A nanobody against a gammaproteobacterial acyltransferase

The surface that this nanobody covered was a patch of strands and loops on an acyltransferase from Gammaproteobacteria, with a helix running along one side. It offered a mixture of aromatic rings, small polar side chains, backbone groups and charges. Every structure and effect described here came from computational prediction rather than measurement, and real binding may differ.

The target sequence was: MSIQNLAPLLVVGESTGSINLDGAEDFHAALSSMVGQAQSTVMLFTQELDPELYDQAEFIKAVSDTARSNKRCEIHILICNSSKVARSGHRLIELQKRLSSAIKIHNIPDTEPANNGEFVIVDGIAITHRFSMGFMQGSCEFKSPSEAQKKARYFDRVWRASSPCQEFRRLGI

The starting nanobody was: QVQLQESGGGLVQAGGSLRLSCAASGSDGIIEVMGWYRQAPGKQREFVAISYEGRTNLAGSVKGRFTISRDNAKNTVYLQMNSLEPEDTAVYYCNVVENFIEYWGQGTQVTVSA

In silico complex, binder last:
Amino acid sequence: MSIQNLAPLLVVGESTGSINLDGAEDFHAALSSMVGQAQSTVMLFTQELDPELYDQAEFIKAVSDTARSNKRCEIHILICNSSKVARSGHRLIELQKRLSSAIKIHNIPDTEPANNGEFVIVDGIAITHRFSMGFMQGSCEFKSPSEAQKKARYFDRVWRASSPCQEFRRLGI
Amino acid sequence: QVQLQESGGGLVQAGGSLRLSCAASGSDGIIEVMGWYRQAPGKQREFVAISYEGRTNLAGSVKGRFTISRDNAKNTVYLQMNSLEPEDTAVYYCNVVENFIEYWGQGTQVTVSA
């Protein structure tokens, strides 16, 4: 049974088992369901904020609803290369500007070793992971506290060394 | 730092079988993801099979014909390809992910004749 059929039934912190994600639609279903259930944290580690993953109506709605309806949920985004989306635009960046108290976007520091990580962690217990840059294969687990906490500790370390993303300043300055 | 060596490619008639191997050396830790991608002439590289945390995923076009397995003691991933079709003709690339760093092999040619 595909994640697209399962996503309405999966519950963060309760539903066990790894689900293979194959193609963009599987990622959209997993990401929107998982983020829409966030109660405390969303950690998004991304290379370029790939529009095929994150500039999608259902994902943007899930982030917006979570940020608006749950004031205690912190949505932190670490991005390796912000220049593409800063120039082309991205609805998540537009949303962050309106909800800046809940949504923070930081650049990964230059001192951090290069990597191809692409993952989302919800409440330190659920994780969606894309395996390889440029390909839409990965996995999600709605309850994987050991793996999610491991990647969350990595995210926190990088976050503490990161700085707010300046690529979104006014053009023409 | 991780180096990948693919082997096992070659020419085979339709309906035949081949087994690809990819050995990873120079790893400092646990390799999380090992997998196979392929690129036919004039096409984009596409997903074939992945092994992640004891789980496997295969592209729909190869399900039932291909099997992926790995030997963690040797850091080696295998692709067993059965019932090969001319459409499987491609360069097959090994892909490995360790601590979010991707490594790619140089590729091994598989040619399936009618």
């Amino acid at each position: 049974m595909s994640i697209q059929n399962l996503a309405p039934l999966l519950v963060v912190g309760e539903s066990t088992g790894s689900i293979n994600l194959d193609g963009a639609e599987d990622f959209h279903a997993a990401l929107s369901s998982m983020v829409g259930q966030a109660q405390s944290t969303v950690m998004l580690f991304t290379q370029e904020l790939d529009p095929e993953l994150y500039d999608q109506a259902e994902f943007i709605k899930a982030v917006s609803d979570t940020a608006r309806s749950n004031k205690r949920c912190e949505i932190h985004i670490l991005i390796c290369n912000s220049s593409k989306v800063a120039r082309s635009g991205h609805r998540l960046i537009e949303l962050q500007k309106r909800l800046s108290s809940a949504i923070k976007i930081h650049n990964i520091p230059d001192t951090e070793p290069a990597n191809n990580g692409e993952f989302v962690i919800v409440d330190g217990i659920a994780i969606t992971h894309r395996f390889s840059m440029g390909f839409m294969q990965g996995s999600c687990e709605f309850k994987s506290p050991s793996e999610a906490q491991k990647k969350a500790r990595y995210f926190d370390r990088v976050w503490r060394a990161s700085s707010p993303c300046q690529e979104f300043r006014r053009l023409g300055i | 730092q991780v180096q990948l060596q693919e082997s096992g490619g070659g020419l085979v008639q339709a309906g035949g079988s081949l087994r690809l191997s990819c050995a990873a050396s120079g790893s400092d830790g646990i390799i999380e993801v090992m997998g196979w991608y392929r690129q036919a002439p004039g096409k984009q590289r596409e997903f074939v099979a992945i092994s992640y945390e004891g789980r496997t995923n295969l592209a729909g076009s190869v399900k039932g014909r291909f099997t992926i397995s790995r030997d963690n003691a040797k850091n080696t991933v295998y692709l067993q390809m059965n019932s090969l079709e001319p459409e499987d003709t491609a360069v097959y690339y090994c892909n490995v992910v360790e601590n979010f760093i991707e490594y790619w092999g140089q590729g091994t040619q598989v040619t399936v004749s009618a």

Residues were numbered sequentially along each chain, without an antibody numbering scheme. In the starting model, the binder's CDR2 lay against the target's S18, N20, F131 and S139, while CDR3 reached the loop around target N116 and the neighbouring helix. Binder framework residues Y37, R45 and W104 gathered around target F135, and binder F47 rested on target Q137. Each variant was built on, and compared with, the best design so far, called the reference.

Y52L+V97L was predicted to bind much more weakly than the starting design. The binder's Y52, in CDR2, had rested against target F131 and S139, while V97 in CDR3 only grazed F131. The variant had no reliable placement on the target. A branched leucine may have been a poor substitute for the flat ring, but the two mutations were not tested apart.

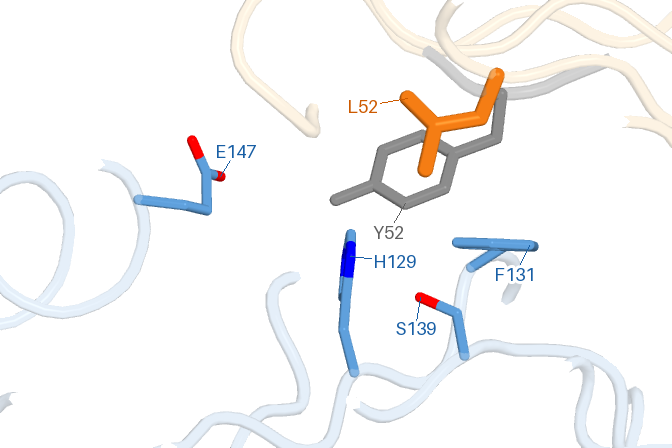
Y52L, laid onto the earlier design's pose, near target H129, F131, S139 and E147, with the old side chain gray, the new one orange and target residues blue. These views use one predicted model apiece and draw its polar contacts as dashes; some don't hold up in repeat predictions, and the text doesn't count them.

F100Y also gave much weaker predicted binding. The binder's F100, in CDR3, had nestled among target N115, G117, F119, K151 and Y154, its backbone hydrogen bonded to that of N116. One added hydroxyl left the model unsure of the whole complex, suggesting a snug site with little tolerance for extra bulk or polarity.

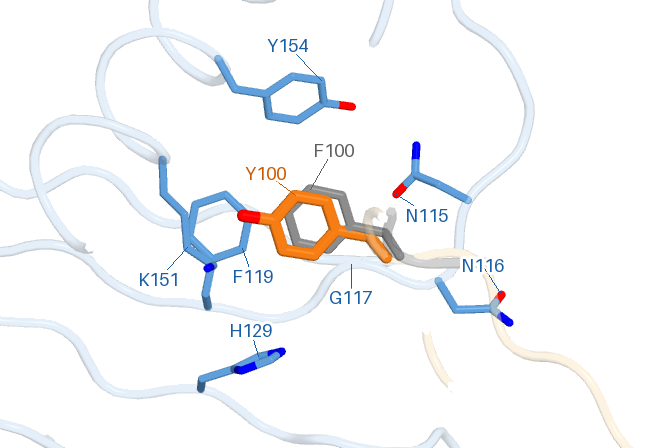
F100Y beside target N115, G117, F119, K151 and Y154.

N95Y+F100N was expected to bind far more weakly. In CDR3, binder N95 had only brushed target S132, and it became a bulky ring just as F100 became a small amide. No dependable arrangement emerged. Asparagine probably could not fill the space beside target F119 and Y154, although the new tyrosine may also have interfered.

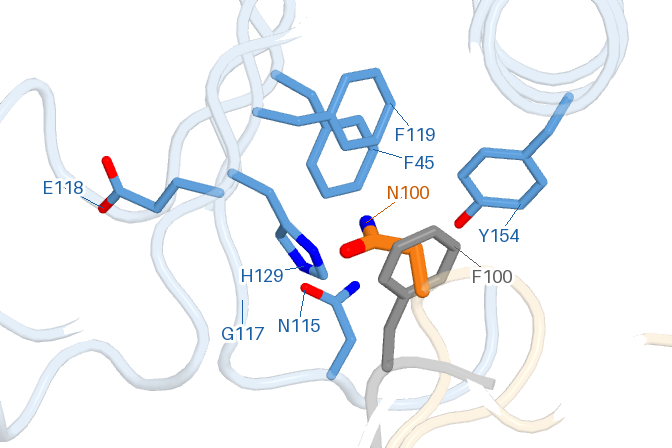
F100N beside target N115, G117, F119 and Y154.

With L58V+F100R, predicted binding was again much weaker, and the docking was uncertain. Binder L58, in CDR2, had hardly reached target D22. The arginine seemed the likelier cause, since it put a flexible, positively charged chain where a ring had lain against target F119, Y154 and the similarly charged K151.

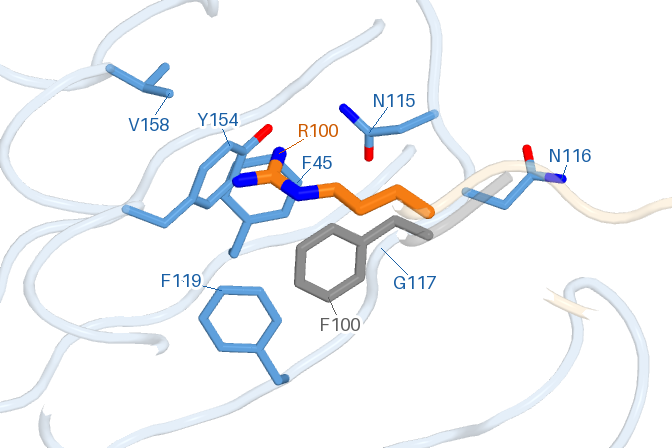
F100R, laid onto the earlier design's pose, near target N115, G117, F119 and Y154.

N95L+V97E was predicted to bind more weakly. These CDR3 positions of the binder had made only glancing contact with target S132 and F131, respectively, yet the variant found no convincing position. A carboxylate beside an aromatic ring may have been costly to bury, but such light contacts explained little.

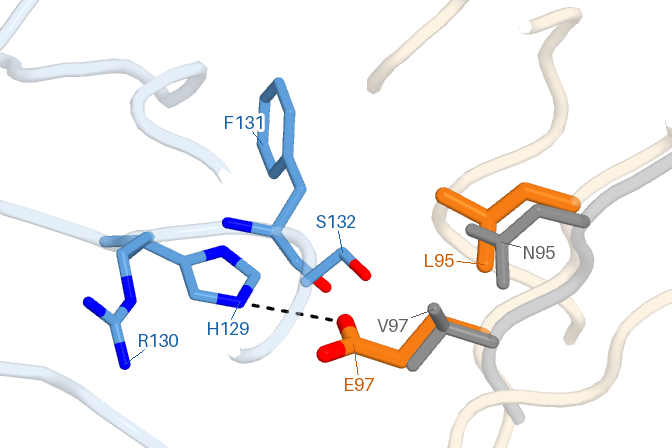
V97E and N95L near target H129, R130, F131 and S132.

Y52F was modelled as binding much more weakly. The binder kept a ring at the position that had touched target F131 and S139 and lost only a hydroxyl, but the complex could no longer be placed with confidence. That hinted at a need for a polar group here, although no hydrogen bond had been identified for the tyrosine.

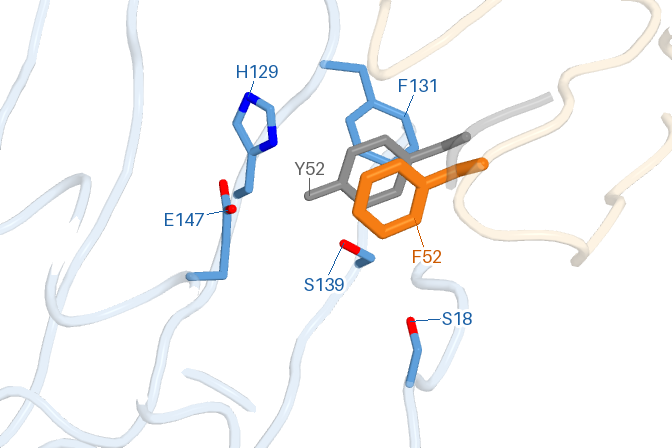
Y52F near target H129, F131, S139 and E147.

For E32D+E53Q, the prediction was weaker binding. Binder E53, in CDR2, had sat close to the like charges of target E141 and E147, and the neutral glutamine scarcely touched either. Meanwhile in CDR1, where binder E32 had skimmed target K151, the shorter aspartate lay near E147. One repulsion had apparently been traded for another.

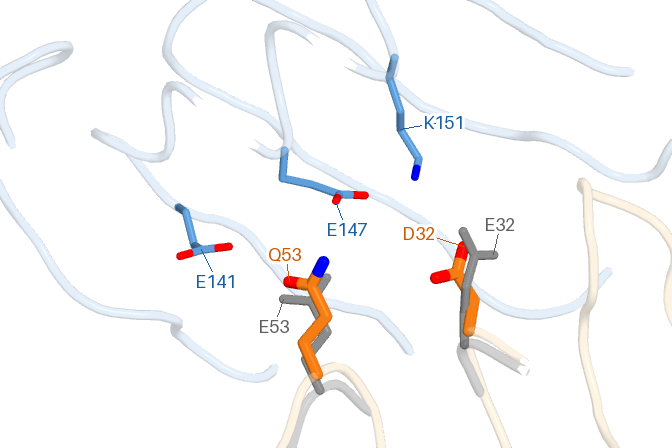
E53Q and E32D with target E141, E147 and K151.

E102I was expected to bind far more weakly. The binder's E102, in CDR3, had lain against target N116 and S132, hydrogen bonding to both and to the backbone of M133. Isoleucine has no side-chain atoms able to make such bonds, which plausibly explained why the variant lacked a well-defined position. The starting design remained the reference.

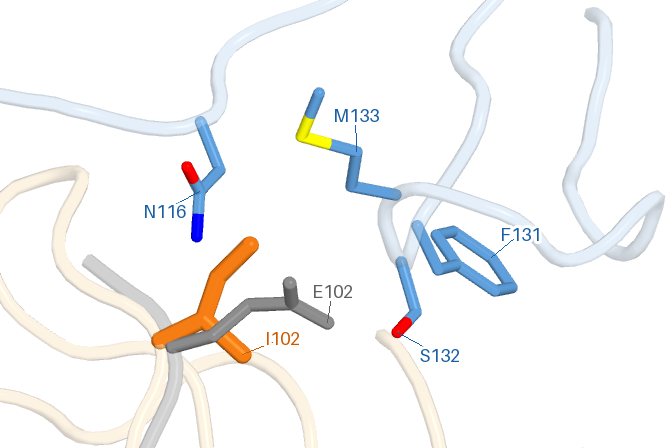
E102I, laid onto the earlier design's pose, near target N116, F131, S132 and M133.

N57F was predicted to bind much more tightly. In CDR2, the binder's asparagine had touched only target N20, whereas the phenylalanine reached both N20 and F131. Hydrogen bonds from the binder's T56 backbone to target N20, and from binder E102 to target N116, were lost. The broader nonpolar contact seemed to outweigh them, and this variant became the reference.

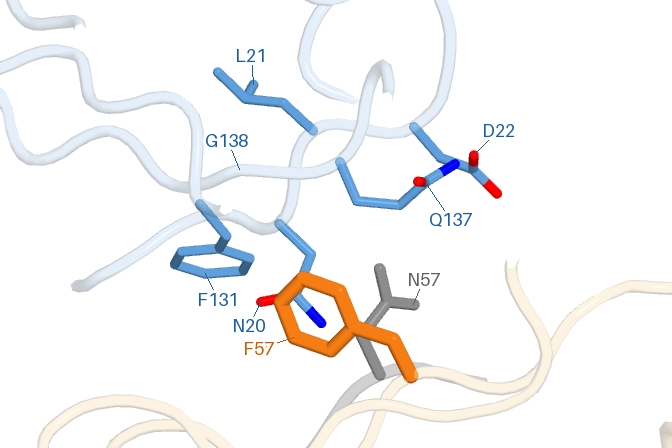
N57F among target N20, L21, D22, F131 and Q137.

Y52G+F57N gave far weaker predicted binding than that new reference. It undid the previous gain and removed the side chain at binder position 52, stripping away both CDR2 rings that had leaned on target F131. With that support gone, perhaps too little remained to hold the loop, and the modelled placement was unreliable.

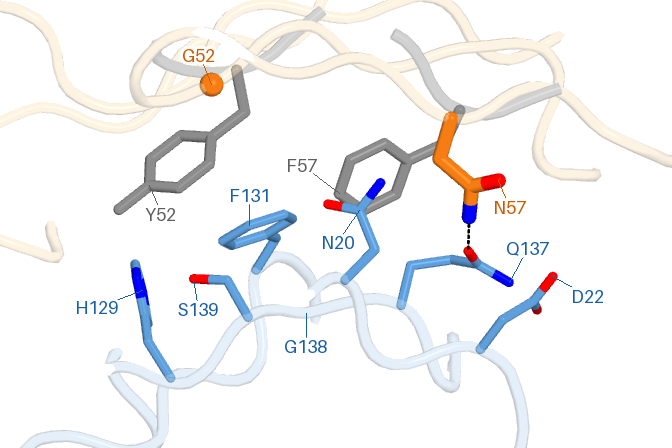
F57N and Y52G near target N20, F131, Q137 and S139.

Y52H+E53H was predicted to bind more tightly, and both mutations were carried forward. Binder H52 kept the contact with target F131 but gave up S139, while H53 lay against target E147 in place of a repelling glutamate. Binder F57 shifted from target F131 toward L21 and D22, and the backbone bond from binder T56 to target N20 returned. Relief of repulsion and a ring that was still polar at 52 were both plausible contributors, though neither was isolated.

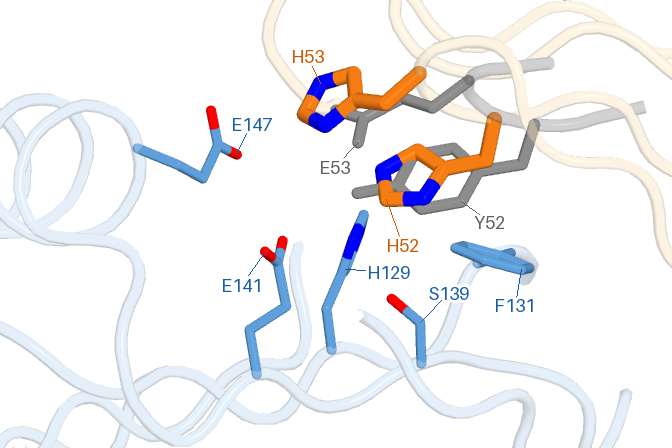
Y52H and E53H with target H129, F131, S139, E141 and E147.

V33I+E102A was computed to bind more weakly. At binder position 33, in CDR1, isoleucine touched target F131 as valine had. Alanine at 102 kept a backbone hydrogen bond to target N116 but lost the glutamate's packing and its bonds to target S132 and M133. Those losses offered the likelier explanation.

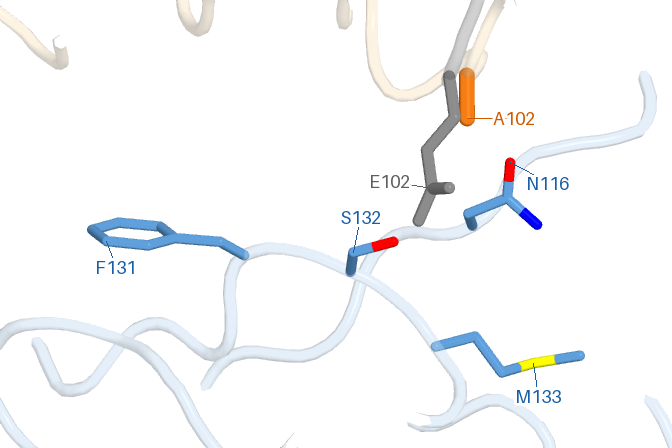
E102A beside target N116, F131, S132 and M133.

With V33S+R55K, binding was predicted to be much weaker. The binder's small, polar S33 no longer held contact with target F131, while K55 in CDR2 touched target S18 as the arginine had. The interface shifted: binder Y37, F47 and H52 gained contacts with target S132, F131 and E147, respectively, but binder T56 lost its bond to target N20 and binder F57 left target L21. Losing the valine may have loosened the fit, though the lysine could have contributed.

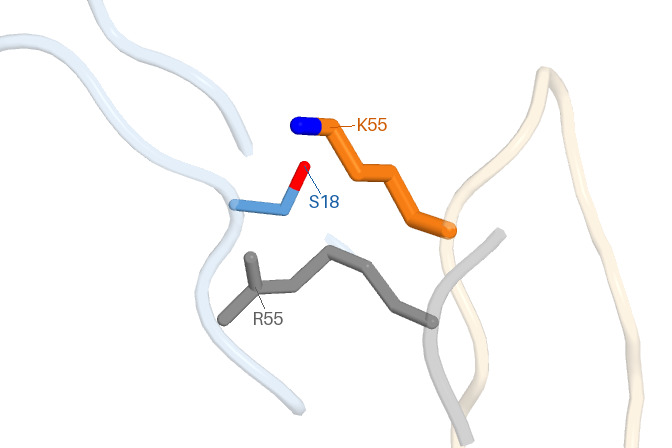
R55K beside target S18.

I30M+F57V was also expected to bind much more weakly. Binder position 30, in CDR1, had no lasting target contact with either side chain. F57 had spanned target N20, L21, D22 and Q137, whereas valine reached only N20. Binder H53, T56 and F100 also lost their links to target E147, N20 and N115, respectively. This suggested that position 57 needed a ring's reach as well as its nonpolar character.

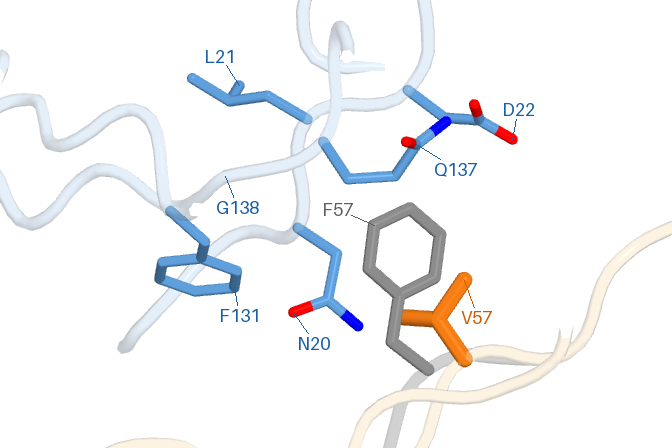
F57V among target N20, L21, D22, F131 and Q137.

V33N+F100R led to far weaker predicted binding, with no trustworthy model of the complex. The binder's nonpolar contact with target F131 gave way to an amide, and its ring beside target F119 and Y154 again became a charged chain. Either mutation could have been responsible.

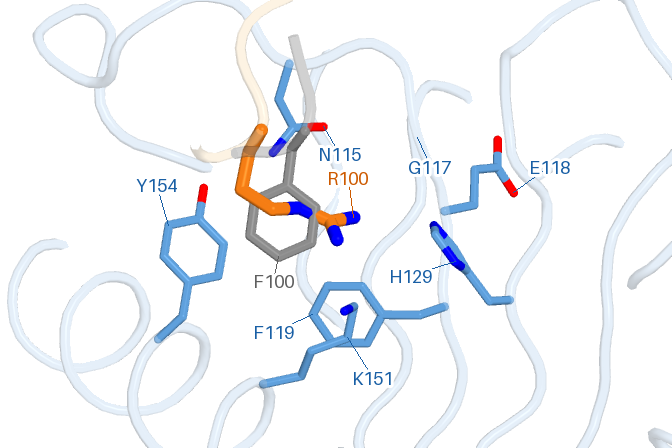
F100R near target N115, G117, F119, K151 and Y154.

I50V+H53N was predicted to bind more tightly and became the reference. In CDR2, the smaller V50 still touched target F131, and N53 formed a hydrogen bond with target E147, which histidine had simply rested against. Binder E32 also ceased to lie close to the like charge of E147. An amide donating to a carboxylate was an appealing explanation, but the valine's share remained unknown.

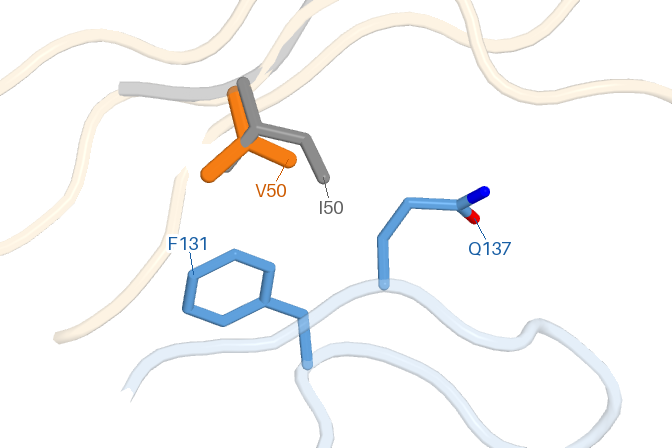
I50V beside target F131 and Q137.

E102L was modelled as binding much more weakly, and its position on the target was uncertain. As with isoleucine earlier, a bulky nonpolar group replaced the binder glutamate that had bonded to target S132 and the M133 backbone. This reinforced the inference that the loop needed a hydrogen-bonding partner.

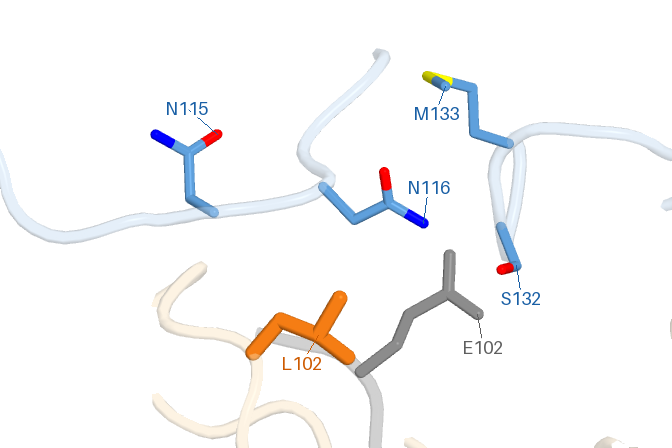
E102L near target N115, N116, S132 and M133.

R55P gave much weaker predicted binding. Proline still touched target S18 but could not replace the binder arginine's hydrogen bond to its backbone. Binder H52 gained a bond to target S139, yet binder F57 lost target L21, binder E102 lost its backbone bond to target N116, and binder E32 again approached target E147. Proline's rigid backbone may have spread the disturbance beyond its own site.

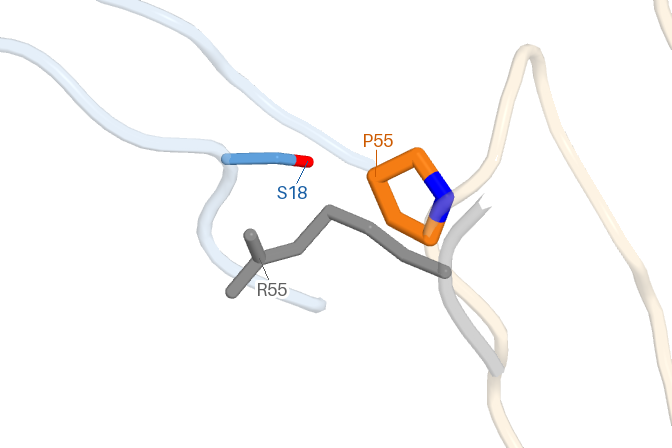
R55P beside target S18.

The best design overall was therefore the reference reached with I50V+H53N. It differed from the start by I50V+Y52H+E53N+N57F, all in CDR2, and was predicted to bind much more tightly, with a confidently modelled interface.

Its sequence was: QVQLQESGGGLVQAGGSLRLSCAASGSDGIIEVMGWYRQAPGKQREFVAVSHNGRTFLAGSVKGRFTISRDNAKNTVYLQMNSLEPEDTAVYYCNVVENFIEYWGQGTQVTVSA

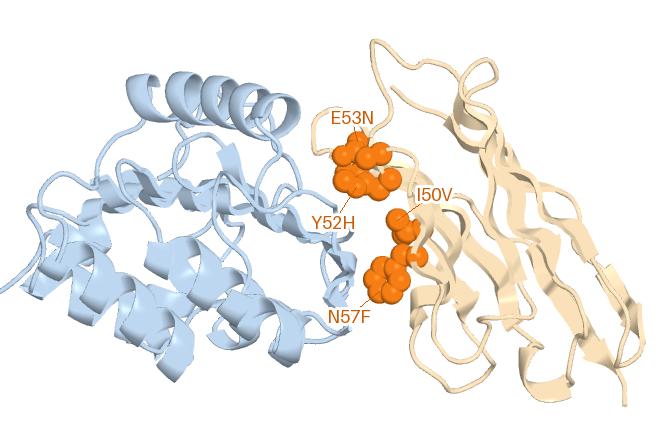
The whole final complex, with the target pale blue, the binder pale orange and the side chains that differ from the start shown as orange spheres.

Taken together, the predictions favored a binder that surrounded target F131 with compact nonpolar side chains at 33 and 50, a polar ring at 52, and a phenylalanine at 57 broad enough to also cover target N20, L21, D22 and Q137. Near target E147 they favored a neutral hydrogen-bond donor at binder position 53, with binder E32 paired with target K151 and binder R55 bonded to the backbone of target S18. In CDR3 they favored phenylalanine at 100, against target F119 and Y154, and glutamate at 102, bonded to target S132 and M133. The framework contacts around target F135 persisted but were never tested.

The predictions argued against even an added hydroxyl at binder position 100, nonpolar residues at 102, a purely nonpolar ring at 52, small side chains at 57 and proline at 55. Less certainly, since those mutations came in pairs, they also disfavored polar residues at 33 and acidic side chains close to target E147.